# Side-chain changes in a minibinder for ATP synthase subunit delta

The binder covers a largely helical patch on ATP synthase subunit delta from Gammaproteobacteria. Methionines and other nonpolar side chains make up much of this surface, with aspartates and lysines alongside them.

Target sequence: MAELTTVARPYAKAVFAHATEVKNQSQWRGFLQKAATITSDEAMVEVLKNPAVSVKVKCAMLADLTKEADVDGSLSLFEALSHYGRLLALPAISSEFDTLLAEREKALDVTITSAFRLEAQEVQLLESKLKKQYKGKSIRIQTVVDQSLIGGFEIRSSDTVIDATVRGRLSKIAESLTA

Starting binder, 71 residues: MSEEGRRLVARGMALFKRLVAHEIDEAEFNRRFDAVEDEVDALPDDDEAKRDARYLRQIANVYLRFWRQHQ

In silico complex, binder last:
């Protein structure tokens, strides 16, 4: 049964959302990798499956063994997983977190604010041009209508370094669309 | 499991909890758990406490192996 992989995704998404908000994704990645290493060990798996070992002892043991890679909220994760008997999902949670992190690091989030709603074809054209310009980036475009703009575009990206470059190039592209 | 076996296994588990809480170190844990094992060895051969004490030793050994790797 692939239950561990299936249950891991919601936990990984919740942890990733938290880590992104607090901006400590690196620390969480390290913690999850350490926890995954420990909970993947064949002998430790048998310990964690043993019903004679209480939930509190399992959590205390794992928290102690991961203390060098500790991160705020880690005990809450152990307790949540223990409550539903899901400590053995930690290797899958770590793997899913790495996938989310890799996708996020490759992503360029672009917000286009315009005086009028952009058509899907126009958004798709901008997206395709961005993909050609920034190969290896996953482009995600959000459009916002702000009628206070007089016939122009305001373009913002998620990457500060790329933001300066993207603004200049997208402004030229956007001007070509409004002819 | 005999009543004496039950008490001995409970004592071993309490020692392990103290080890994880860092109330006793590895050397003191081993000394005191060895004494528990000696008393368990004196129980009848079919007492389930012998199996349970063996499992507790295995659990402690796994924990200590990872603890040493963090040192």
């Amino acid at each position: 049964m692939a239950e561990l992989t299936t249950v891991a995704r919601p936990y990984a998404k919740a942890v990733f959302a938290h880590a992104t908000e607090v901006k400590n994704q690196s620390q969480w990645r390290g913690f999850l990798q350490k926890a995954a290493t420990i909970t993947s060990d064949e002998a430790m798996v048998e310990v964690l499956k043993n019903p004679a070992v209480s939930v509190k002892v399992k959590c205390a043991m794992l928290a102690d063994l991961t203390k060098e890679a500790d991160v705020d909220g880690s005990l809450s994760l152990f307790e949540a997983l223990s409550h539903y008997g899901r400590l053995l999902a930690l290797p899958a949670i770590s793997s899913e977190f790495d996938t989310l992190l890799a996708e996020r690091e490759k992503a360029l989030d672009v917000t286009i604010t315009s005086a009028f709603r952009l058509e899907a074809q126009e958004v798709q054209l901008l997206e395709s041009k961005l993909k050609k310009q920034y190969k290896g980036k996953s482009i995600r475009i959000q459009t916002v209508v702000d009628q206070s703009l007089i016939g122009g575009f305001e373009i913002r990206s998620s990457d500060t370094v790329i933001d300066a470059t993207v603004r200049g190039r997208l402004s030229k592209i956007a001007e070509s669309l409004t002819a | 499991m005999s009543e004496e076996g039950r008490r001995l296994v409970a004592r071993g588990m309490a020692l392990f909890k103290r080890l994880v809480a860092h109330e006793i170190d590895e050397a003191e844990f081993n000394r005191r758990f060895d004494a528990v094992e000696d008393e368990v060895d004196a129980l009848p051969d079919d007492d389930e406490a012998k199996r349970d004490a063996r499992y507790l030793r295995q659990i402690a050994n796994v924990y200590l192996r990872f603890w040493r790797q963090h040192q």

From its third helix, the binder sets Ile59, Val62, Tyr63 and Phe66 against a nonpolar stretch that includes target Met44, Val47, Met61 and Leu65. From its first, Phe16 and Lys17 meet target Val57, while Val20 meets target Ala60 and Met61. Binder Arg65 forms a salt bridge with target Asp41, and binder His22 and Tyr63 hydrogen bond to target Asp64.

All structures and binding effects here come from computed models of the complex, with nothing measured. Each mutant is compared with the reference, meaning the best design so far, which at first is the starting binder.

## Y63W/F66Y

Changing two binder aromatics with Y63W/F66Y is predicted to weaken binding. Tryptophan removes the hydroxyl that Tyr63 offers target Asp64, while tyrosine adds one where Phe66 touches target Ile38, Asp41, Met44 and Leu65. The mutant cannot be placed reliably, so its new contacts are unknown.

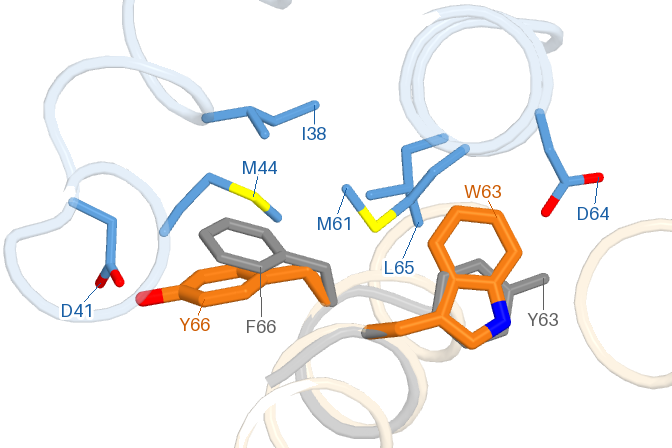
Y63W/F66Y overlaid on the reference pose, with old side chains gray, new ones orange and target residues, including Met44, Met61 and Asp64, blue. The close-ups each come from a single predicted structure, whose polar contacts are dashed; only those that persist from model to model count as bonds in the text.

## F66Y/W67L

F66Y/W67L is disfavored by the calculation. Binder Trp67 lies against target Asp64 and Lys67 in the reference, and leucine offers less surface for that job. F66Y is a suspect in both mutants so far, but it is never tested alone, and no dependable pose shows what it does.

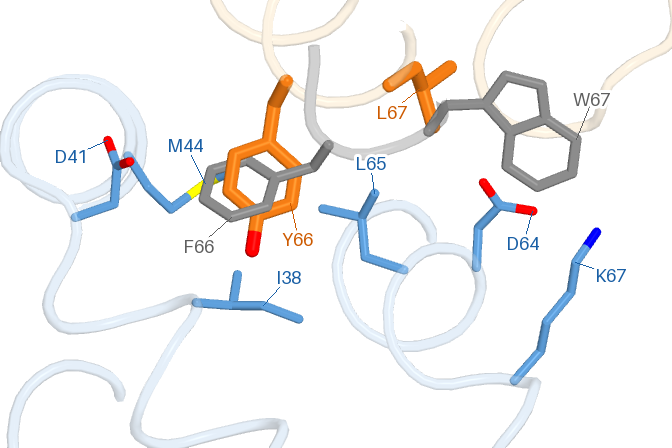
F66Y/W67L beside target Met44, Asp64, Leu65 and Lys67.

## Y63W/W67F

Predicted affinity is lower with Y63W/W67F. Both original binder residues touch target Asp64, and Tyr63 also covers target Met61 and Leu65. The new arrangement is uncertain, but keeping both positions aromatic is apparently not enough.

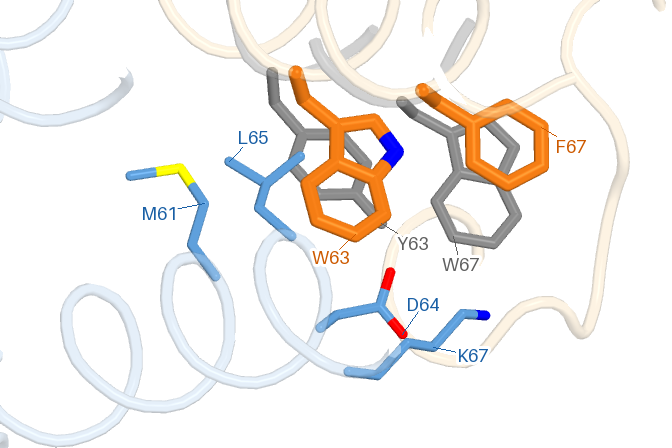
Y63W/W67F with target Met61, Asp64, Leu65 and Lys67.

## V62N/R65K

V62N/R65K is predicted to be harmful. Asparagine puts a polar amide where binder Val62 meets target Ala43, Met44 and Val47. Lysine keeps the charge of Arg65 but lacks its forked end for pairing with target Asp41. Either change could matter, and the model gives no trustworthy placement.

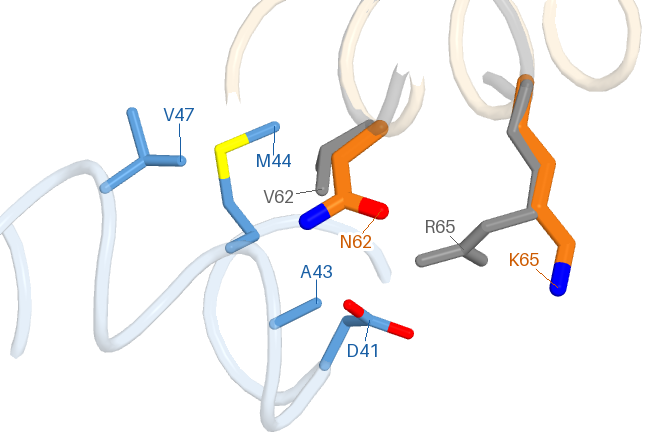
V62N/R65K superimposed on the reference pose, near target Asp41, Ala43, Met44 and Val47.

## F16Y/R65N

The pair F16Y/R65N is predicted to diminish binding. Neutral asparagine cannot keep the salt bridge to target Asp41, and tyrosine adds a hydroxyl to the ring that meets target Val57. With the docking uncertain, neither change can be singled out.

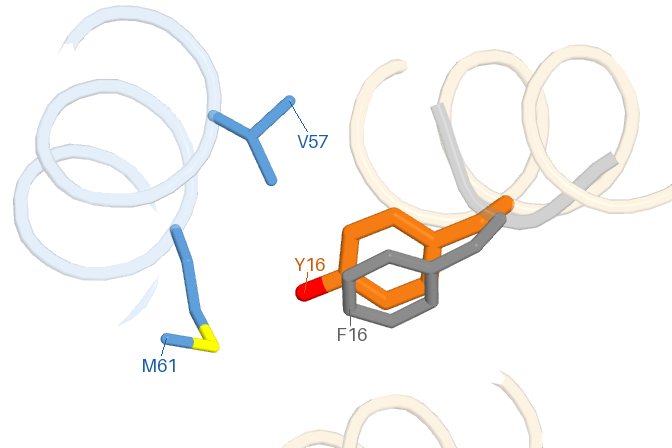
F16Y next to target Val57 and Met61.

## F66L

F66L alone is predicted to strengthen binding greatly. Leucine keeps the contacts with target Asp41, Met44 and Leu65 and gives up the one with Ile38. Elsewhere, binder Phe16 and Ile59 now reach target Met61, and binder His22 gains a hydrogen bond to target Lys67. Binder Lys17 loses its packing against target Val57, and binder His70 loses a hydrogen bond to target Lys34.

A plausible reading is that a smaller, still nonpolar side chain lets the whole binder settle better. F66L is carried forward as the new reference.

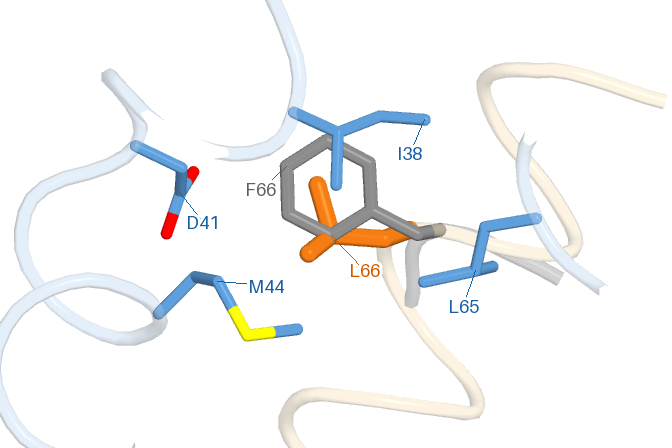
F66L among target Ile38, Asp41, Met44 and Leu65.

## R65P/H70Y

With R65P/H70Y, predicted affinity is far lower. Proline removes the salt bridge to target Asp41 and, having no backbone NH, tends to disrupt helices. It looks more damaging than replacing binder His70, which sits against target Lys34 and Ile38, though no reliable structure confirms this.

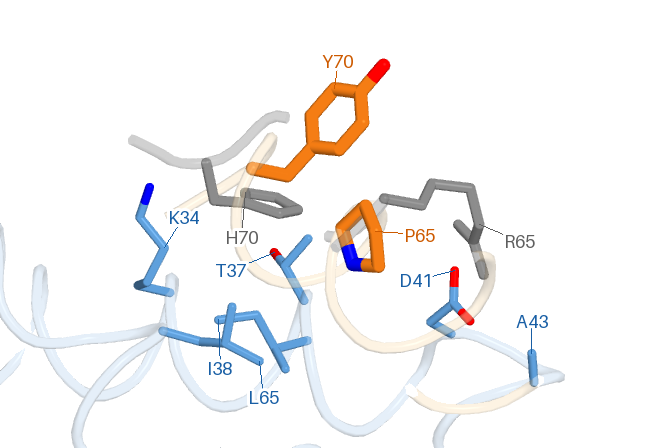
R65P/H70Y laid over the reference pose, with target Lys34, Ile38 and Asp41.

## V62L/Q71E

The calculation strongly disfavors V62L/Q71E. Binder Val62 rests on target Ala43 and Met44, where leucine may be too long. Binder Gln71 hydrogen bonds to the backbone of target Leu65, and glutamate lacks its amide donor. Both explanations are tentative because the mutant has no well-defined pose.

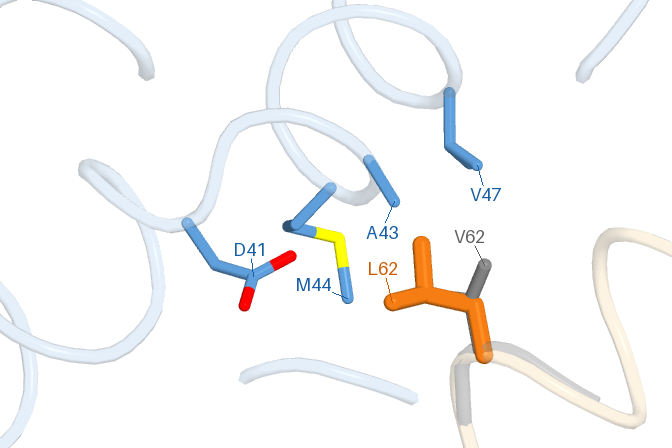
V62L overlaid on the reference pose, facing target Ala43, Met44 and Val47.

## L66N

L66N is predicted to weaken binding sharply. Asparagine is close to leucine in size, but burying its amide against target Met44 and Leu65 would cost hydrogen bonds to water. No convincing complex emerges, and the result suggests that this binder position needs nonpolar character as well as the appropriate size.

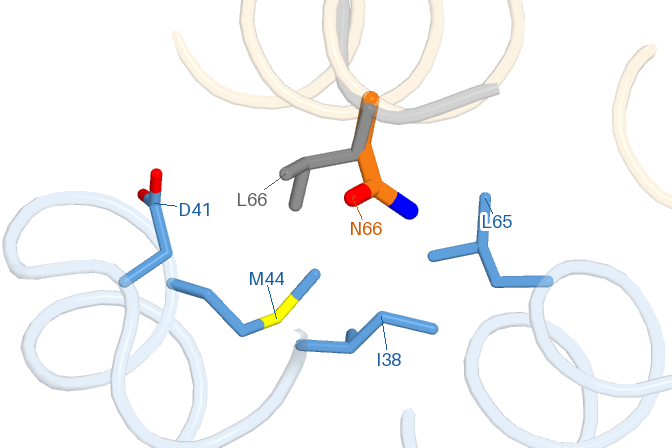
L66N placed on the reference pose, amid target Ile38, Asp41, Met44 and Leu65.

## V62A/L66V

Shortening two side chains with V62A/L66V is predicted to be very harmful. Binder Val62 and Leu66 both touch target Met44, so trimming them together may leave it poorly covered. The replacements cannot be located with any certainty.

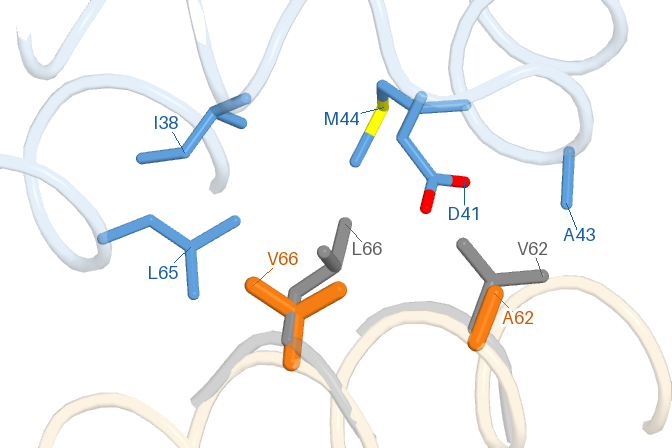
V62A/L66V superimposed on the reference pose, by target Ala43, Met44 and Leu65.

## Q71S

Q71S is predicted to be harmless, with no clear gain, and is not kept. The binder's last residue loses its hydrogen bond to the backbone of target Leu65, and serine only grazes target Glu68. Binder His22 also loses its bond to target Lys67, and binder Tyr63 its packing on target Asp64. These particular contacts seem to contribute little.

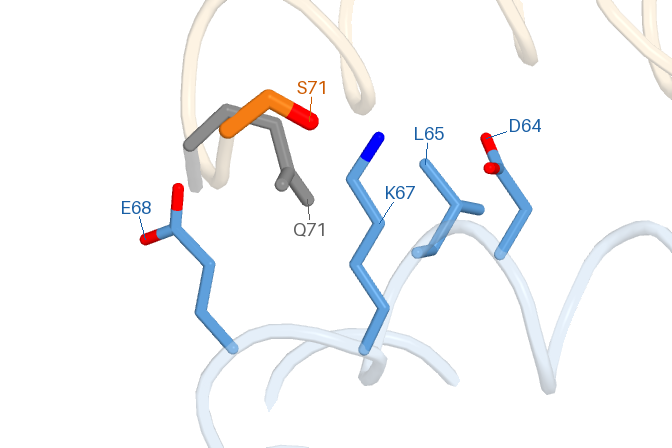
Q71S near target Asp64, Leu65, Lys67 and Glu68.

## Y63R

Predicted affinity is much lower for Y63R. Binder Tyr63 does two jobs, packing against target Met61, Asp64 and Leu65 and hydrogen bonding to Asp64. Arginine could in principle pair with that aspartate, but the model finds no secure pose. A flexible, charged chain probably cannot replace the ring on the nonpolar surface.

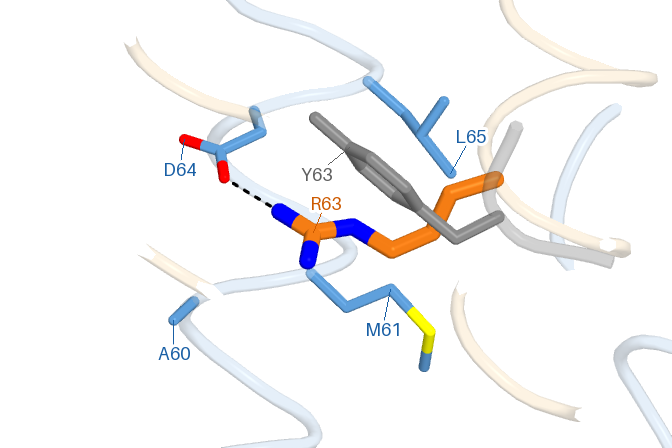
Y63R with target Ala60, Met61, Asp64 and Leu65.

## H22Y/Q71E

H22Y/Q71E is predicted to diminish binding severely. Binder His22 hydrogen bonds from a loop to target Asp64 and Lys67, a geometry the longer tyrosine may not match. The pose is unresolved, however, and Q71E may share the blame by adding a negative charge near the backbone of target Leu65.

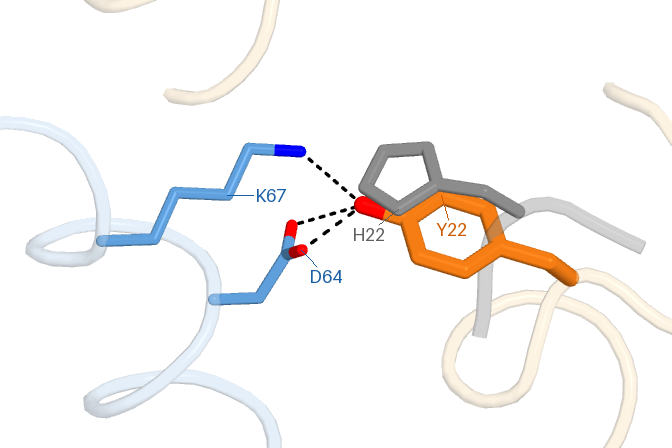
H22Y beside target Asp64 and Lys67.

## Y55Q/H70Y

Y55Q/H70Y leaves predicted affinity about level, so the reference stays. Binder Tyr55 packs and hydrogen bonds with target Asn50, which glutamine hardly reaches. Binder Tyr70 keeps the packing on target Lys34 and Ile38 and adds Thr37, but lacks the backbone hydrogen bond to Lys34. The effects may be small or may cancel. Tolerance of H70Y here points toward proline as the problem in R65P/H70Y.

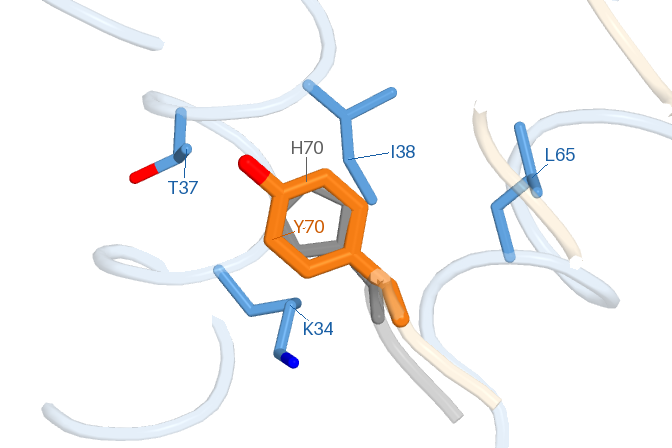
H70Y with target Lys34, Thr37, Ile38 and Leu65.

## K17R

K17R is predicted to weaken binding. Binder Lys17 only brushes target Val57, and arginine makes no consistent contact with the target. So small a difference in contacts does not explain the result.

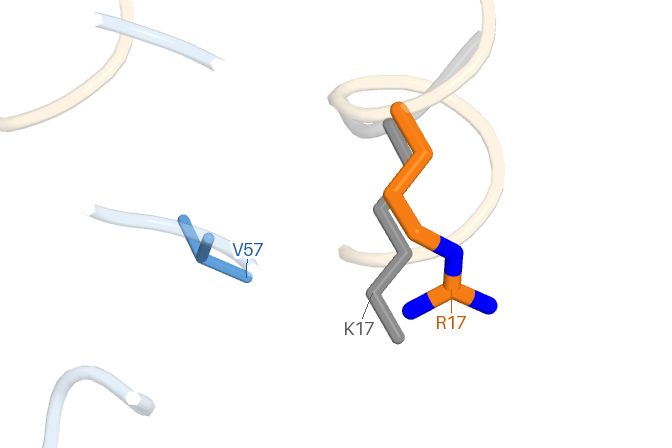
K17R near target Val57.

## K17E/V20I

K17E/V20I is predicted to boost binding. Binder Glu17 packs against target Val57, and Ile20 keeps the contacts with target Ala60 and Met61 while supplying an extra carbon. Fuller packing may help, as may a negative charge near target Lys56, but the pair does not separate these effects. Both changes join F66L in the reference.

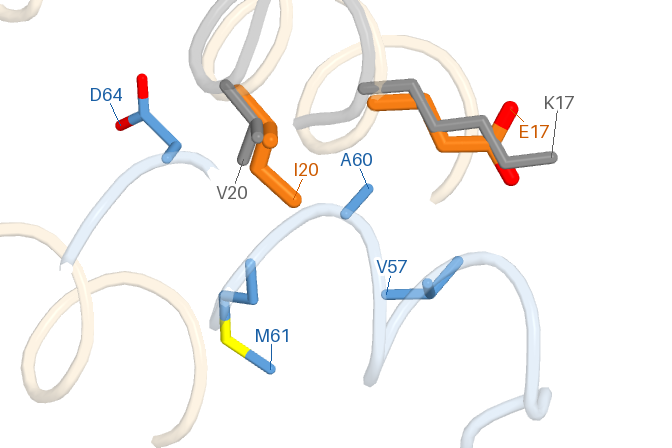
K17E/V20I alongside target Val57, Ala60, Met61 and Asp64.

## V62L/L66V

Exchanging two residues through V62L/L66V is heavily disfavored by the calculation. The binder's composition is unchanged, yet it no longer docks convincingly. Shape at each site probably matters, with valine suiting target Ala43 and Met44, and leucine spanning target Asp41, Met44 and Leu65.

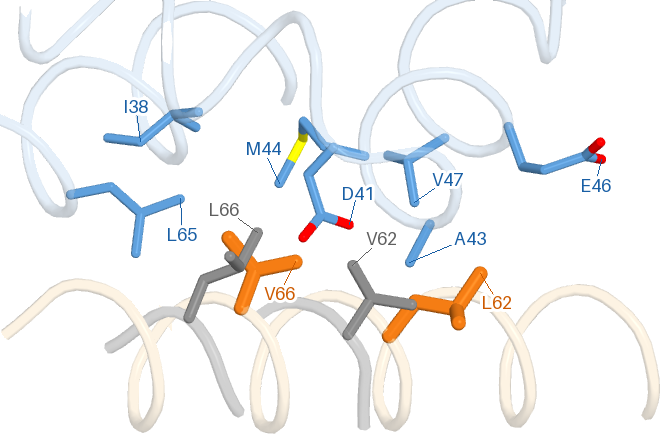
V62L/L66V with target Asp41, Ala43, Met44, Val47 and Leu65.

## F16L/I59A

Predicted affinity is higher with F16L/I59A. Binder Leu16 still touches target Val57 and Met61, and Ala59 still touches target Val47. The new contacts come from unchanged binder Met13, which now lies against target Val53, Ser54 and Val57. Less bulk may let the first helix approach more closely, although neither change can take the credit alone. Both are kept.

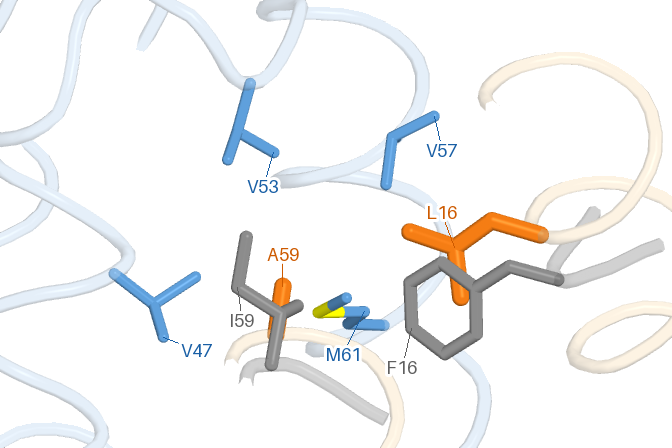
F16L/I59A with target Val47, Val53, Val57 and Met61.

## The resulting design: F16L/K17E/V20I/I59A/F66L

This combination is the best of the series, with far higher predicted affinity than the starting binder and a confidently modelled interface. In that model, binder Glu17 forms a salt bridge with target Lys56, and binder Asp52, Tyr55 and Leu56 cover the target loop at Asn50, Ala52 and Val53.

Final sequence: MSEEGRRLVARGMALLERLIAHEIDEAEFNRRFDAVEDEVDALPDDDEAKRDARYLRQAANVYLRLWRQHQ

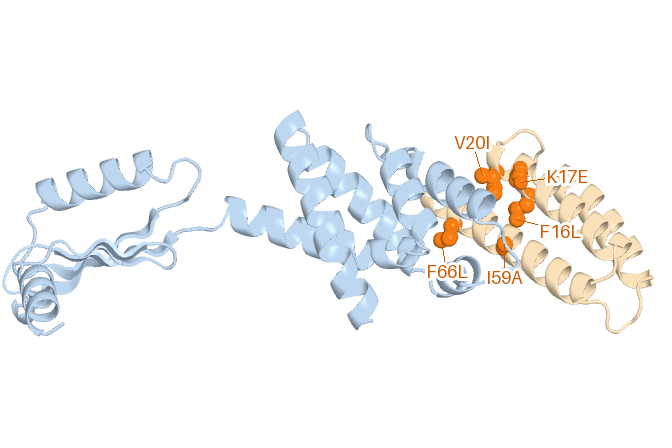
The final complex, with the target pale blue, the binder pale orange and side chains that differ from the start as orange spheres.

## What this target wants from a binder

The predictions favor moderately sized nonpolar side chains over target Met44 and Leu65. The clearest case is binder position 66, where leucine does far better than phenylalanine or asparagine. Beside it, they favor keeping Tyr63 for its ring and its hydrogen bond to target Asp64. Binder Val62, Arg65 opposite target Asp41, and His22 opposite target Asp64 also look worth keeping, though that evidence comes only from paired changes.

Over target Val47, Val57 and Met61, the calculation prefers binder Leu16 with Ala59, and Glu17 with Ile20, supported by Met13. The binder's end is more forgiving, accepting Ser71, or Tyr70 together with Gln55.

The predictions argue against a polar amide at binder position 66 and arginine at 17 or 63. Less directly, they discourage tryptophan at 63, proline at 65, glutamate at 71 and resizing Val62. Across this surface, fit appears to count for more than bulk.